# An antibody Fv against a Bacteroidota helix-turn-helix protein

The starting design was an antibody Fv set against a helix-turn-helix domain-containing protein from Bacteroidota, lying across its helices and neighbouring loops. Every structure and binding effect described here was computed, and none was measured.

The target: MNHLNRAVKEATGKPTTVHIAERIIGEAKALLHHTSWSTAEIAYSLGFEYPTYFNNFFKKHTGTTPLAFRKAT

The starting Fv: VH: EVQLVESGGGLVKPGGSLRLSCAASGFAFRTKSMHWVRQAPGKGLEWVSSITGLMESAYYADSVKGRFTISRDNSGNSLFLQMNSLRVEDTAVYYCARELFRIRRNGIITTLDNWGQGTLVTVSS VL: QSVLTQTPSASGTPGQRVTISCSGSRSNIGGNDVYWFQQFPGAAPQLLIYRNDKRPSGVPARFSGSKSDTSASLAISGLRSEDEAHYYCAAYDSSTKRQVFGGGTKVTVL

Co-folded model of the target and the binder:
Amino acid sequence: MNHLNRAVKEATGKPTTVHIAERIIGEAKALLHHTSWSTAEIAYSLGFEYPTYFNNFFKKHTGTTPLAFRKAT
Amino acid sequence: EVQLVESGGGLVKPGGSLRLSCAASGFAFRTKSMHWVRQAPGKGLEWVSSITGLMESAYYADSVKGRFTISRDNSGNSLFLQMNSLRVEDTAVYYCARELFRIRRNGIITTLDNWGQGTLVTVSS
Amino acid sequence: QSVLTQTPSASGTPGQRVTISCSGSRSNIGGNDVYWFQQFPGAAPQLLIYRNDKRPSGVPARFSGSKSDTSASLAISGLRSEDEAHYYCAAYDSSTKRQVFGGGTKVTVL
Repeated sequence: MNHLNRAVKEATGKPTTVHIAERIIGEAKALLHHTSWSTAEIAYSLGFEYPTYFNNFFKKHTGTTPLAFRKAT
Repeated sequence: EVQLVESGGGLVKPGGSLRLSCAASGFAFRTKSMHWVRQAPGKGLEWVSSITGLMESAYYADSVKGRFTISRDNSGNSLFLQMNSLRVEDTAVYYCARELFRIRRNGIITTLDNWGQGTLVTVSS
Repeated sequence: QSVLTQTPSASGTPGQRVTISCSGSRSNIGGNDVYWFQQFPGAAPQLLIYRNDKRPSGVPARFSGSKSDTSASLAISGLRSEDEAHYYCAAYDSSTKRQVFGGGTKVTVL
């Protein structure tokens, strides 16, 4: 069972495929590195209805919060 | 208002090349996956290629793999399709389309919500 | 070659109900939501139904979608002459990691 499918289900109430989730995480990391956008702005741009869905999703997939990820790099 | 405008279509002989362009406006282009979908005269829709936003990961239908290259210029809000080694069966109207992707409480939306008007490519001797 | 199988045509007189079928597999319709597009002659496709049965703003209530197992259906109740168009089903296919389309259904209003 894929960590990401579980994380997305918790945020959205439905499972997602590994490929969709990998796309989301890859785009999220790129936005965190290449923009000064807030985590809320990133969440909305990626299609998340609420920033908390994005924060939970990112943390479960990567092991860290979006803000901590940005700071470490 | 979301707008997608294709250009670069025309008449070309088999074995030739064309480069299609799609000018995008009215949305945050660099964060959206973009698609090329074609429609041969009198036929249905056929997915051709897609590319993700900042990562620019490209995907191709088997029928065009190795001959077509999708790319994007995020600073210029433009999507491209380089078509090489063109064949008669590549004759079609080529549409640029934006992927709608939303993660909501009750599910995920993933579809093509905005389409350009299309540009005609004719491959003929 | 379409991945999803649609009935190629359907017809009715004004006021009638027309139903269009779309058949797929577990990797597409079975596991993912179905979308429908309407295409008028000479025009680009437009989104008609999303997530199996939901209508975007501006789409009349006489258009309805449904999904059961690996199949989907679009119904047009109260058929009108302006409904004469091609209709395509679509879904994400998890095995090929891409959008797949049906072959299209031409609806004719008699």

Numbering runs sequentially along each chain, without an antibody numbering scheme. VH made most of the contacts. Its CDR-H2 lay along the target helix bearing R23, E27 and L31, while CDR-H1 reached target W37. CDR-H3 covered target I20 and I24 and paired with the loop from G47 to E49. VL rested against target H19.

## The contacts at H19, R23 and E27

The first mutant changed K to Q at position 97 of VL, where the lysine had leaned on target H19. The predicted outcome for engagement of the target was no real change, so the starting design remained the baseline. Glutamine kept the contact and added a hydrogen bond, which apparently earned little, perhaps because water offers such bonds just as readily.

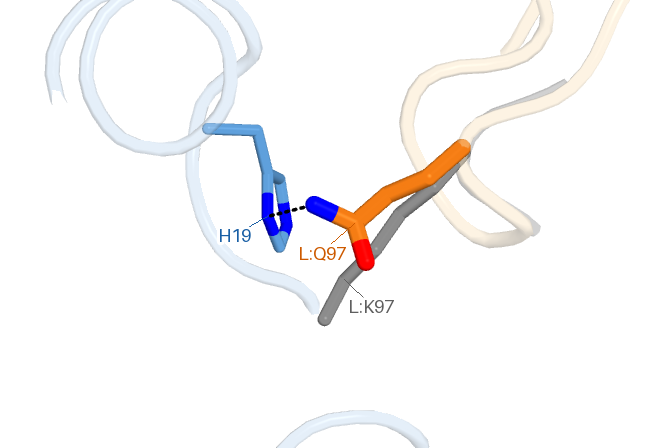
VL K to Q at position 97 beside target H19, with the old side chain in gray (laid onto the new pose), the new one in orange and the target in blue. These views use one predicted model apiece and draw its polar contacts as dashes; the text goes by what most predictions agree on, which may be fewer bonds.

Next came T to V at position 52 and G to Y at position 53 of VH. T52 had rested on target R23 and hydrogen-bonded to E27, which G53 only grazed. The pair amounted to a downgrade in predicted binding, and the Fv could not be placed reliably. Valine lacks threonine's hydroxyl, and tyrosine may have crowded the loop; either could have been responsible.

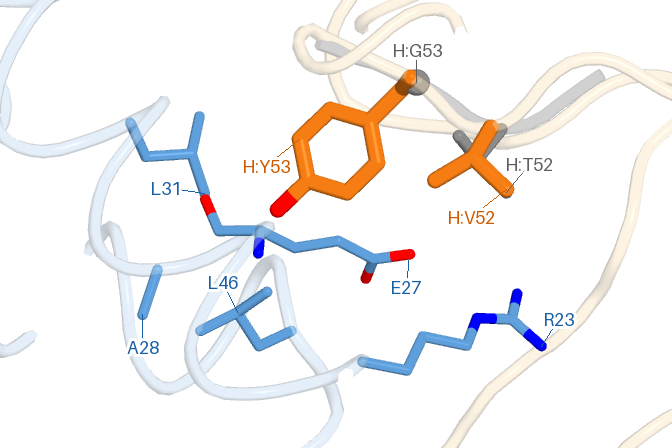
VH T to V at position 52 and G to Y at position 53, with target R23, E27 and L31.

Another mutant combined T to I at position 31 with T to P at position 52 of VH. T31 had lain against target L31 and W37, and T52 against R23 and E27. The modelled bond with the target was weaker than the baseline's, with no dependable pose. Proline also removes the hydroxyl at 52, a plausible common cause, although isoleucine's part could not be separated.

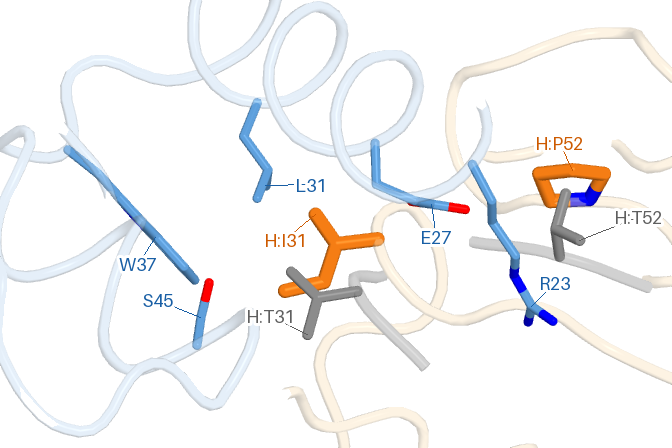
VH T to I at position 31 and T to P at position 52, near target R23, E27, L31 and W37.

Then S to N at position 33 and E to K at position 99 of VH were joined by S to G at position 94 of VL. S33 had hydrogen-bonded to target R23, E99 had formed a salt bridge with it, and S94 had brushed H19. This mutant was dropped, as it was predicted to bind worse. Its placement was uncertain, but a lysine facing an arginine suggested charge repulsion.

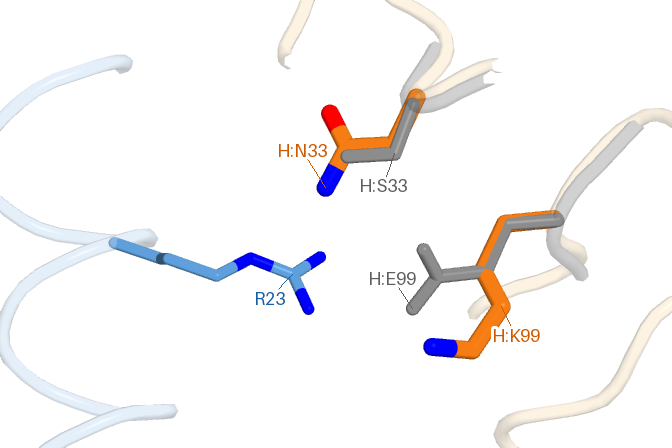
VH S to N at position 33 and E to K at position 99 by target R23, with the mutant laid onto the earlier pose.

## Around I20, I24 and the G47 loop

G to A at position 53 came with F to R at position 101, both in VH. G53 had sat at the edge of target E27, and F101 had covered I20 and I24. The computed binding outlook was negative, and no trustworthy pose emerged. Arginine probably suited that greasy patch poorly, especially with target R23 nearby, though the lost glycine may also have mattered.

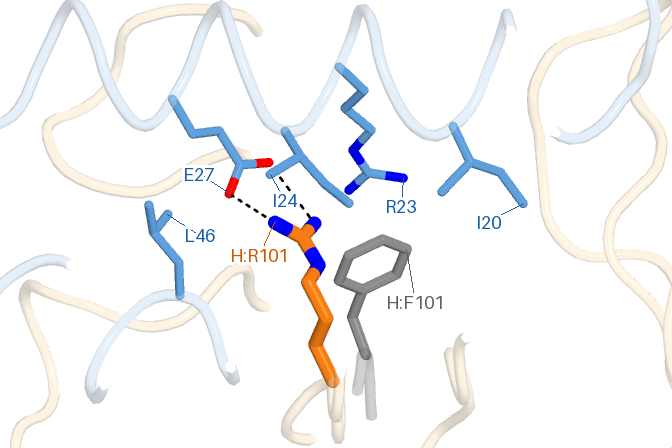
VH F to R at position 101 among target I20, R23, I24, E27 and L46.

The next mutant carried I to L at position 103 and R to K at position 104 of VH. I103 had paired backbone to backbone with target G47 and E49 and leaned on F48; R104 had scarcely met E49. Predicted affinity was roughly maintained, and the baseline stood. Leucine kept the pairing and F48 and reached target A7 and Y53, while lysine stayed peripheral. VH K32 gained a hydrogen bond to the target S45 backbone. Both substitutions preserved the chemistry, which likely explained the tolerance.

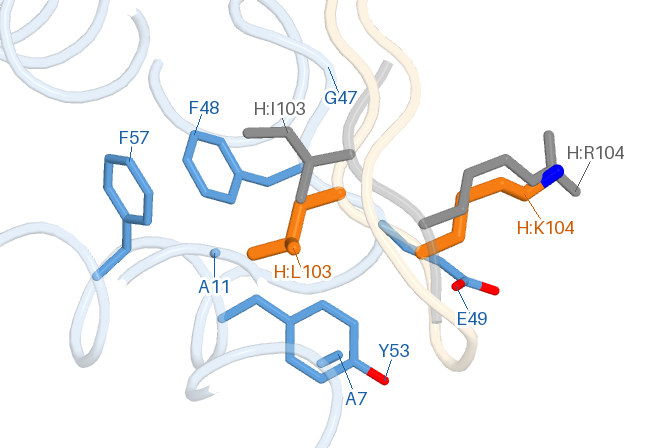
VH I to L at position 103 and R to K at position 104, with target A7, G47, F48, E49 and Y53.

S to Q at position 33 and F to Y at position 101 of VH altered the residues bonded to target R23 and covering I20 and I24, respectively. The computed effect on engagement was about nil, so neither was kept. Glutamine still bonded to R23, and tyrosine held I24 but not I20. VH I103 gained contact with target G47, while VH E99 lost its salt bridge and VH R105 its backbone bond to E49. Gains and losses may have balanced.

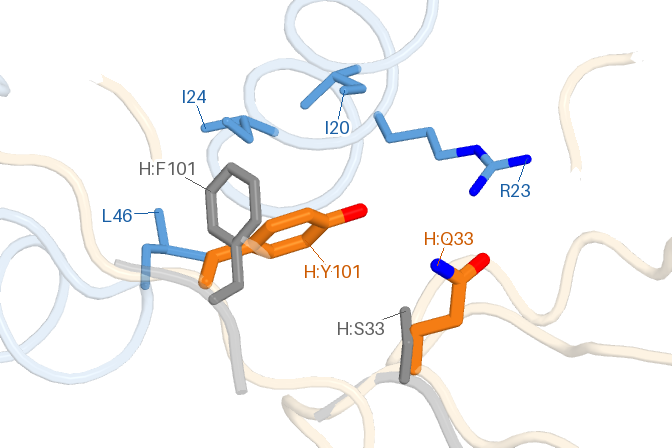
VH S to Q at position 33 and F to Y at position 101, with target I20, R23, I24 and L46.

G to R at position 53 was tried with R to N at position 102, both in VH. The old residues had only skimmed target E27 and G47, respectively. This was a step down in predicted binding, without a reliable pose. Slight contacts did not make these positions free to change; their role may have been to shape the loops.

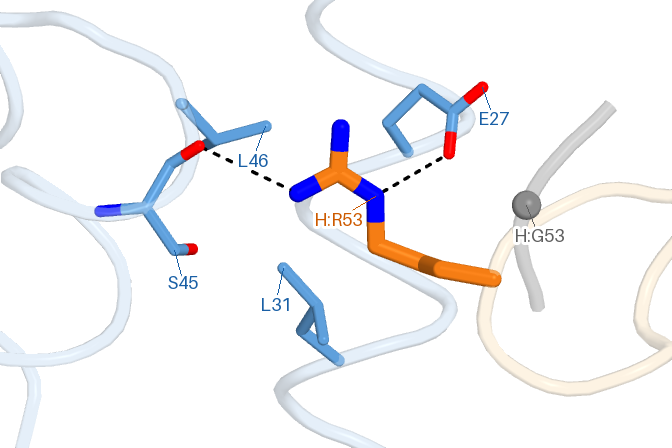
VH G to R at position 53 near target E27, L31, S45 and L46.

## Along the helices from T16 to L31

M to V at position 55 of VH stood alone. Methionine had spread over target G26, E27 and A30, with a backbone hydrogen bond to E27. The modelled bond with the target was stronger, and this became the baseline. Valine gave up A30 but kept the rest, and VH R104 settled against target E49. A compact, less flexible side chain may have been easier to seat on the helix.

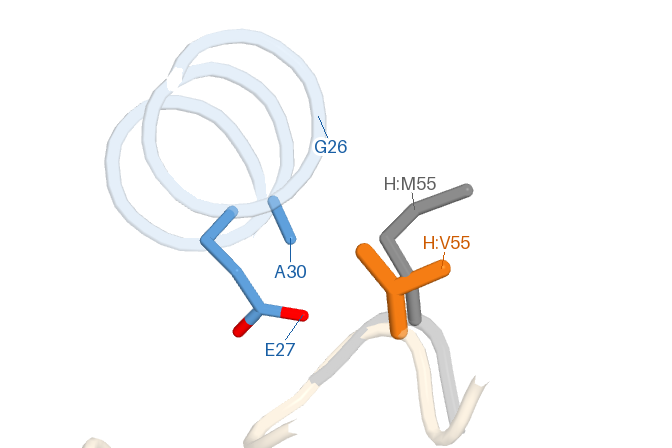
VH M to V at position 55 against target G26, E27 and A30.

T to P at position 110 of VH replaced a CDR-H3 residue with no consistent target contact. It was discarded, being expected to bind worse, and its pose was unresolved. Proline restricts the backbone and removes an amide hydrogen, so it may have distorted the loop.

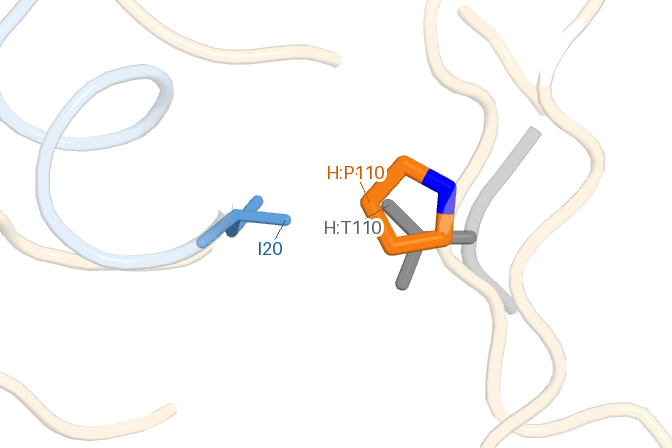
VH T to P at position 110 near target I20.

G to N at position 53 of VH, at the fringe of target E27, accompanied N to D at position 32 of VL, which had no lasting contact. The predicted outlook for binding was unfavorable. The new residues touched essentially what the old ones had, so the contacts offered no explanation. Every replacement of G53 had now appeared in a losing mutant, though never alone.

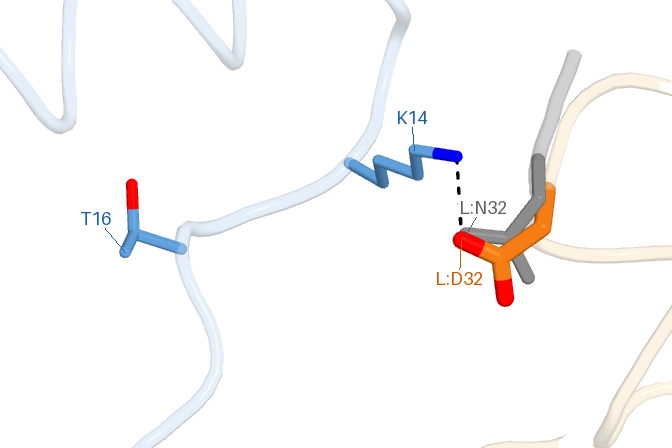
VL N to D at position 32 near target K14 and T16.

F to V at position 101 of VH was paired with N to T at position 32 of VL. F101 had covered target I20 and I24, while N32 had made no regular contact. Predicted affinity improved, and both entered the baseline. The pose shifted: V101 only brushed the target, and VL T32 met target T16. VH I108 landed on target I20 and A21 and VH I103 on G47, while VH R105 lost its bond to E49. Removing the ring may have let neighbouring side chains settle in, but neither substitution was isolated.

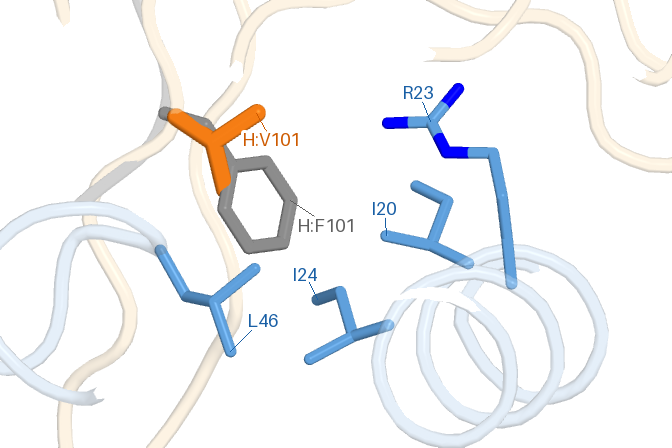
VH F to V at position 101 among target I20, R23, I24 and L46.

## The flanks at W37, T16 and E49

R to I at position 30 and L to I at position 54 of VH followed. R30 had lain on target W37; L54 had touched A30 and L31 and bonded to E27 through its backbone. The predicted result for engagement was an improvement, and both were carried forward. I30 stayed on W37, and I54 kept its predecessor's contacts while also pressing on E27. VH T31 slipped off target L31, and VH V55 off G26. Branched hydrocarbons plausibly suited this largely nonpolar flank.

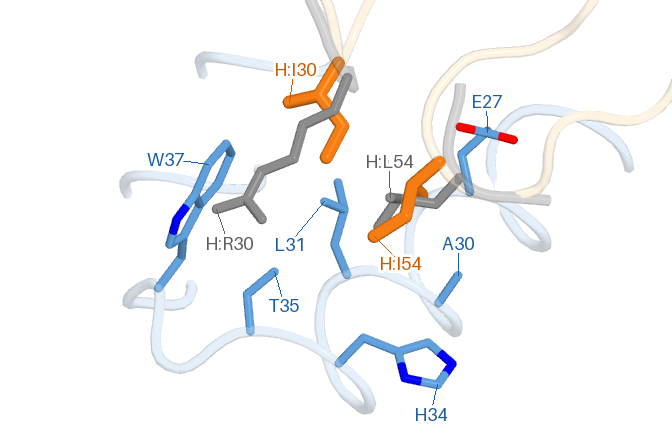
VH R to I at position 30 and L to I at position 54, with target E27, A30, L31 and W37.

Then A to I at position 28 and R to T at position 104 of VH joined Y to W at position 92 of VL. A28 had stood clear of the target. R104 had by now a salt bridge to target E49 and a backbone bond to Y53, and Y92 had rested on T16 and H19, hydrogen-bonding to the latter. Together they were an upgrade to computed binding and became the baseline. W92 covered T16 and H19 without that bond, I28 grazed target W37 and S45, and T104 barely reached the target. VH T31 regained L31, while VH I108 lost A21 and I24. The broader ring may have outweighed the lost polar contacts, though the credit could not be assigned.

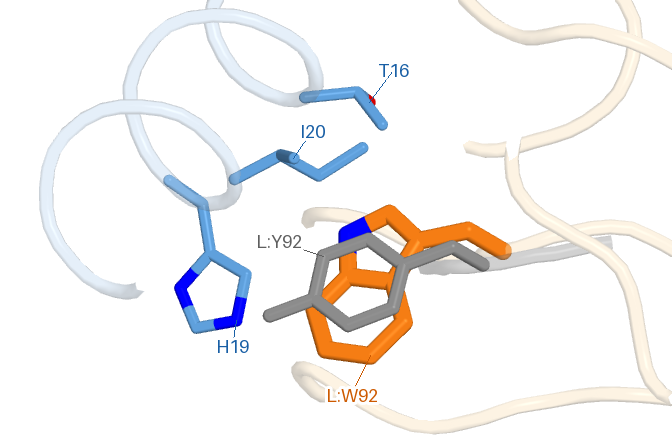
VL Y to W at position 92 beside target T16, H19 and I20.

S to N at position 33 and T to V at position 104 of VH came with S to N at position 94 of VL. All had made only glancing contact: S33 with target R23, T104 with A7, E49 and Y53, and S94 with P15 and T16. The modelled bond was far weaker, so the baseline stayed. N33 lost touch with the target, and V104 and N94 remained marginal. VH Y59 met R23, but VH E99 lost its salt bridge. Asparagine may have disturbed that site, although the mutant with glutamine at 33 had lost the same bridge without a net penalty.

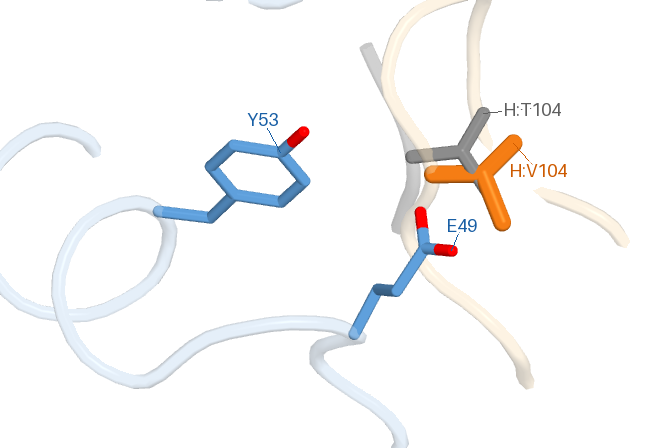
VH T to V at position 104 near target E49 and Y53.

## The interface as a whole

The best design carried VH I28, I30, I54, V55, V101 and T104, with VL T32 and W92. It was predicted to bind far better than the start, with a confidently modelled interface.

Its sequence: VH: EVQLVESGGGLVKPGGSLRLSCAASGFIFITKSMHWVRQAPGKGLEWVSSITGIVESAYYADSVKGRFTISRDNSGNSLFLQMNSLRVEDTAVYYCARELVRITRNGIITTLDNWGQGTLVTVSS VL: QSVLTQTPSASGTPGQRVTISCSGSRSNIGGTDVYWFQQFPGAAPQLLIYRNDKRPSGVPARFSGSKSDTSASLAISGLRSEDEAHYYCAAWDSSTKRQVFGGGTKVTVL

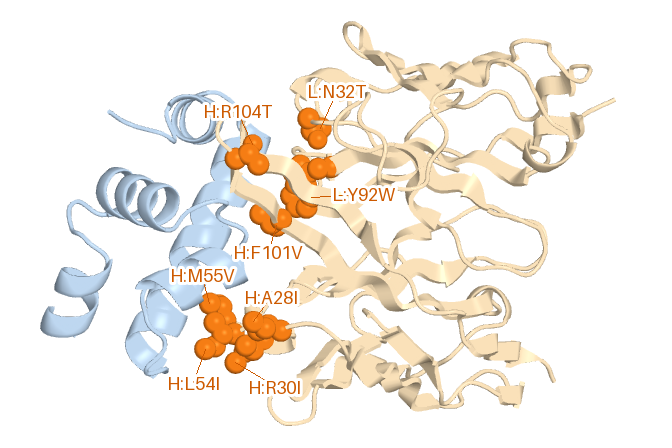
The final complex, with the target in pale blue, the Fv in pale orange and side chains that differ from the start as orange spheres.

The predictions favored a polar centre with nonpolar flanks. Target R23 met the acidic VH E99, and target E27 took hydrogen bonds from VH T52 and the backbone of VH 53 to 55. Compact, branched side chains at VH 30, 54 and 55 suited the surface from target E27 to W37, while VH T31 and K32 bonded to the S45 backbone.

In CDR-H3, the models favored isoleucine or leucine at VH 103, paired with the target's G47 to E49 loop, and a small hydrophobic residue at VH 101, with VH I108 and T110 on target I20. On VL, threonine at 32 and a broad aromatic at 92 covered target T16 and H19.

The predictions argued against proline at VH 110 and, less firmly because these came in combinations, against replacing VH T52 or G53, positive charge at VH 99 or 101, and asparagine at VH 33.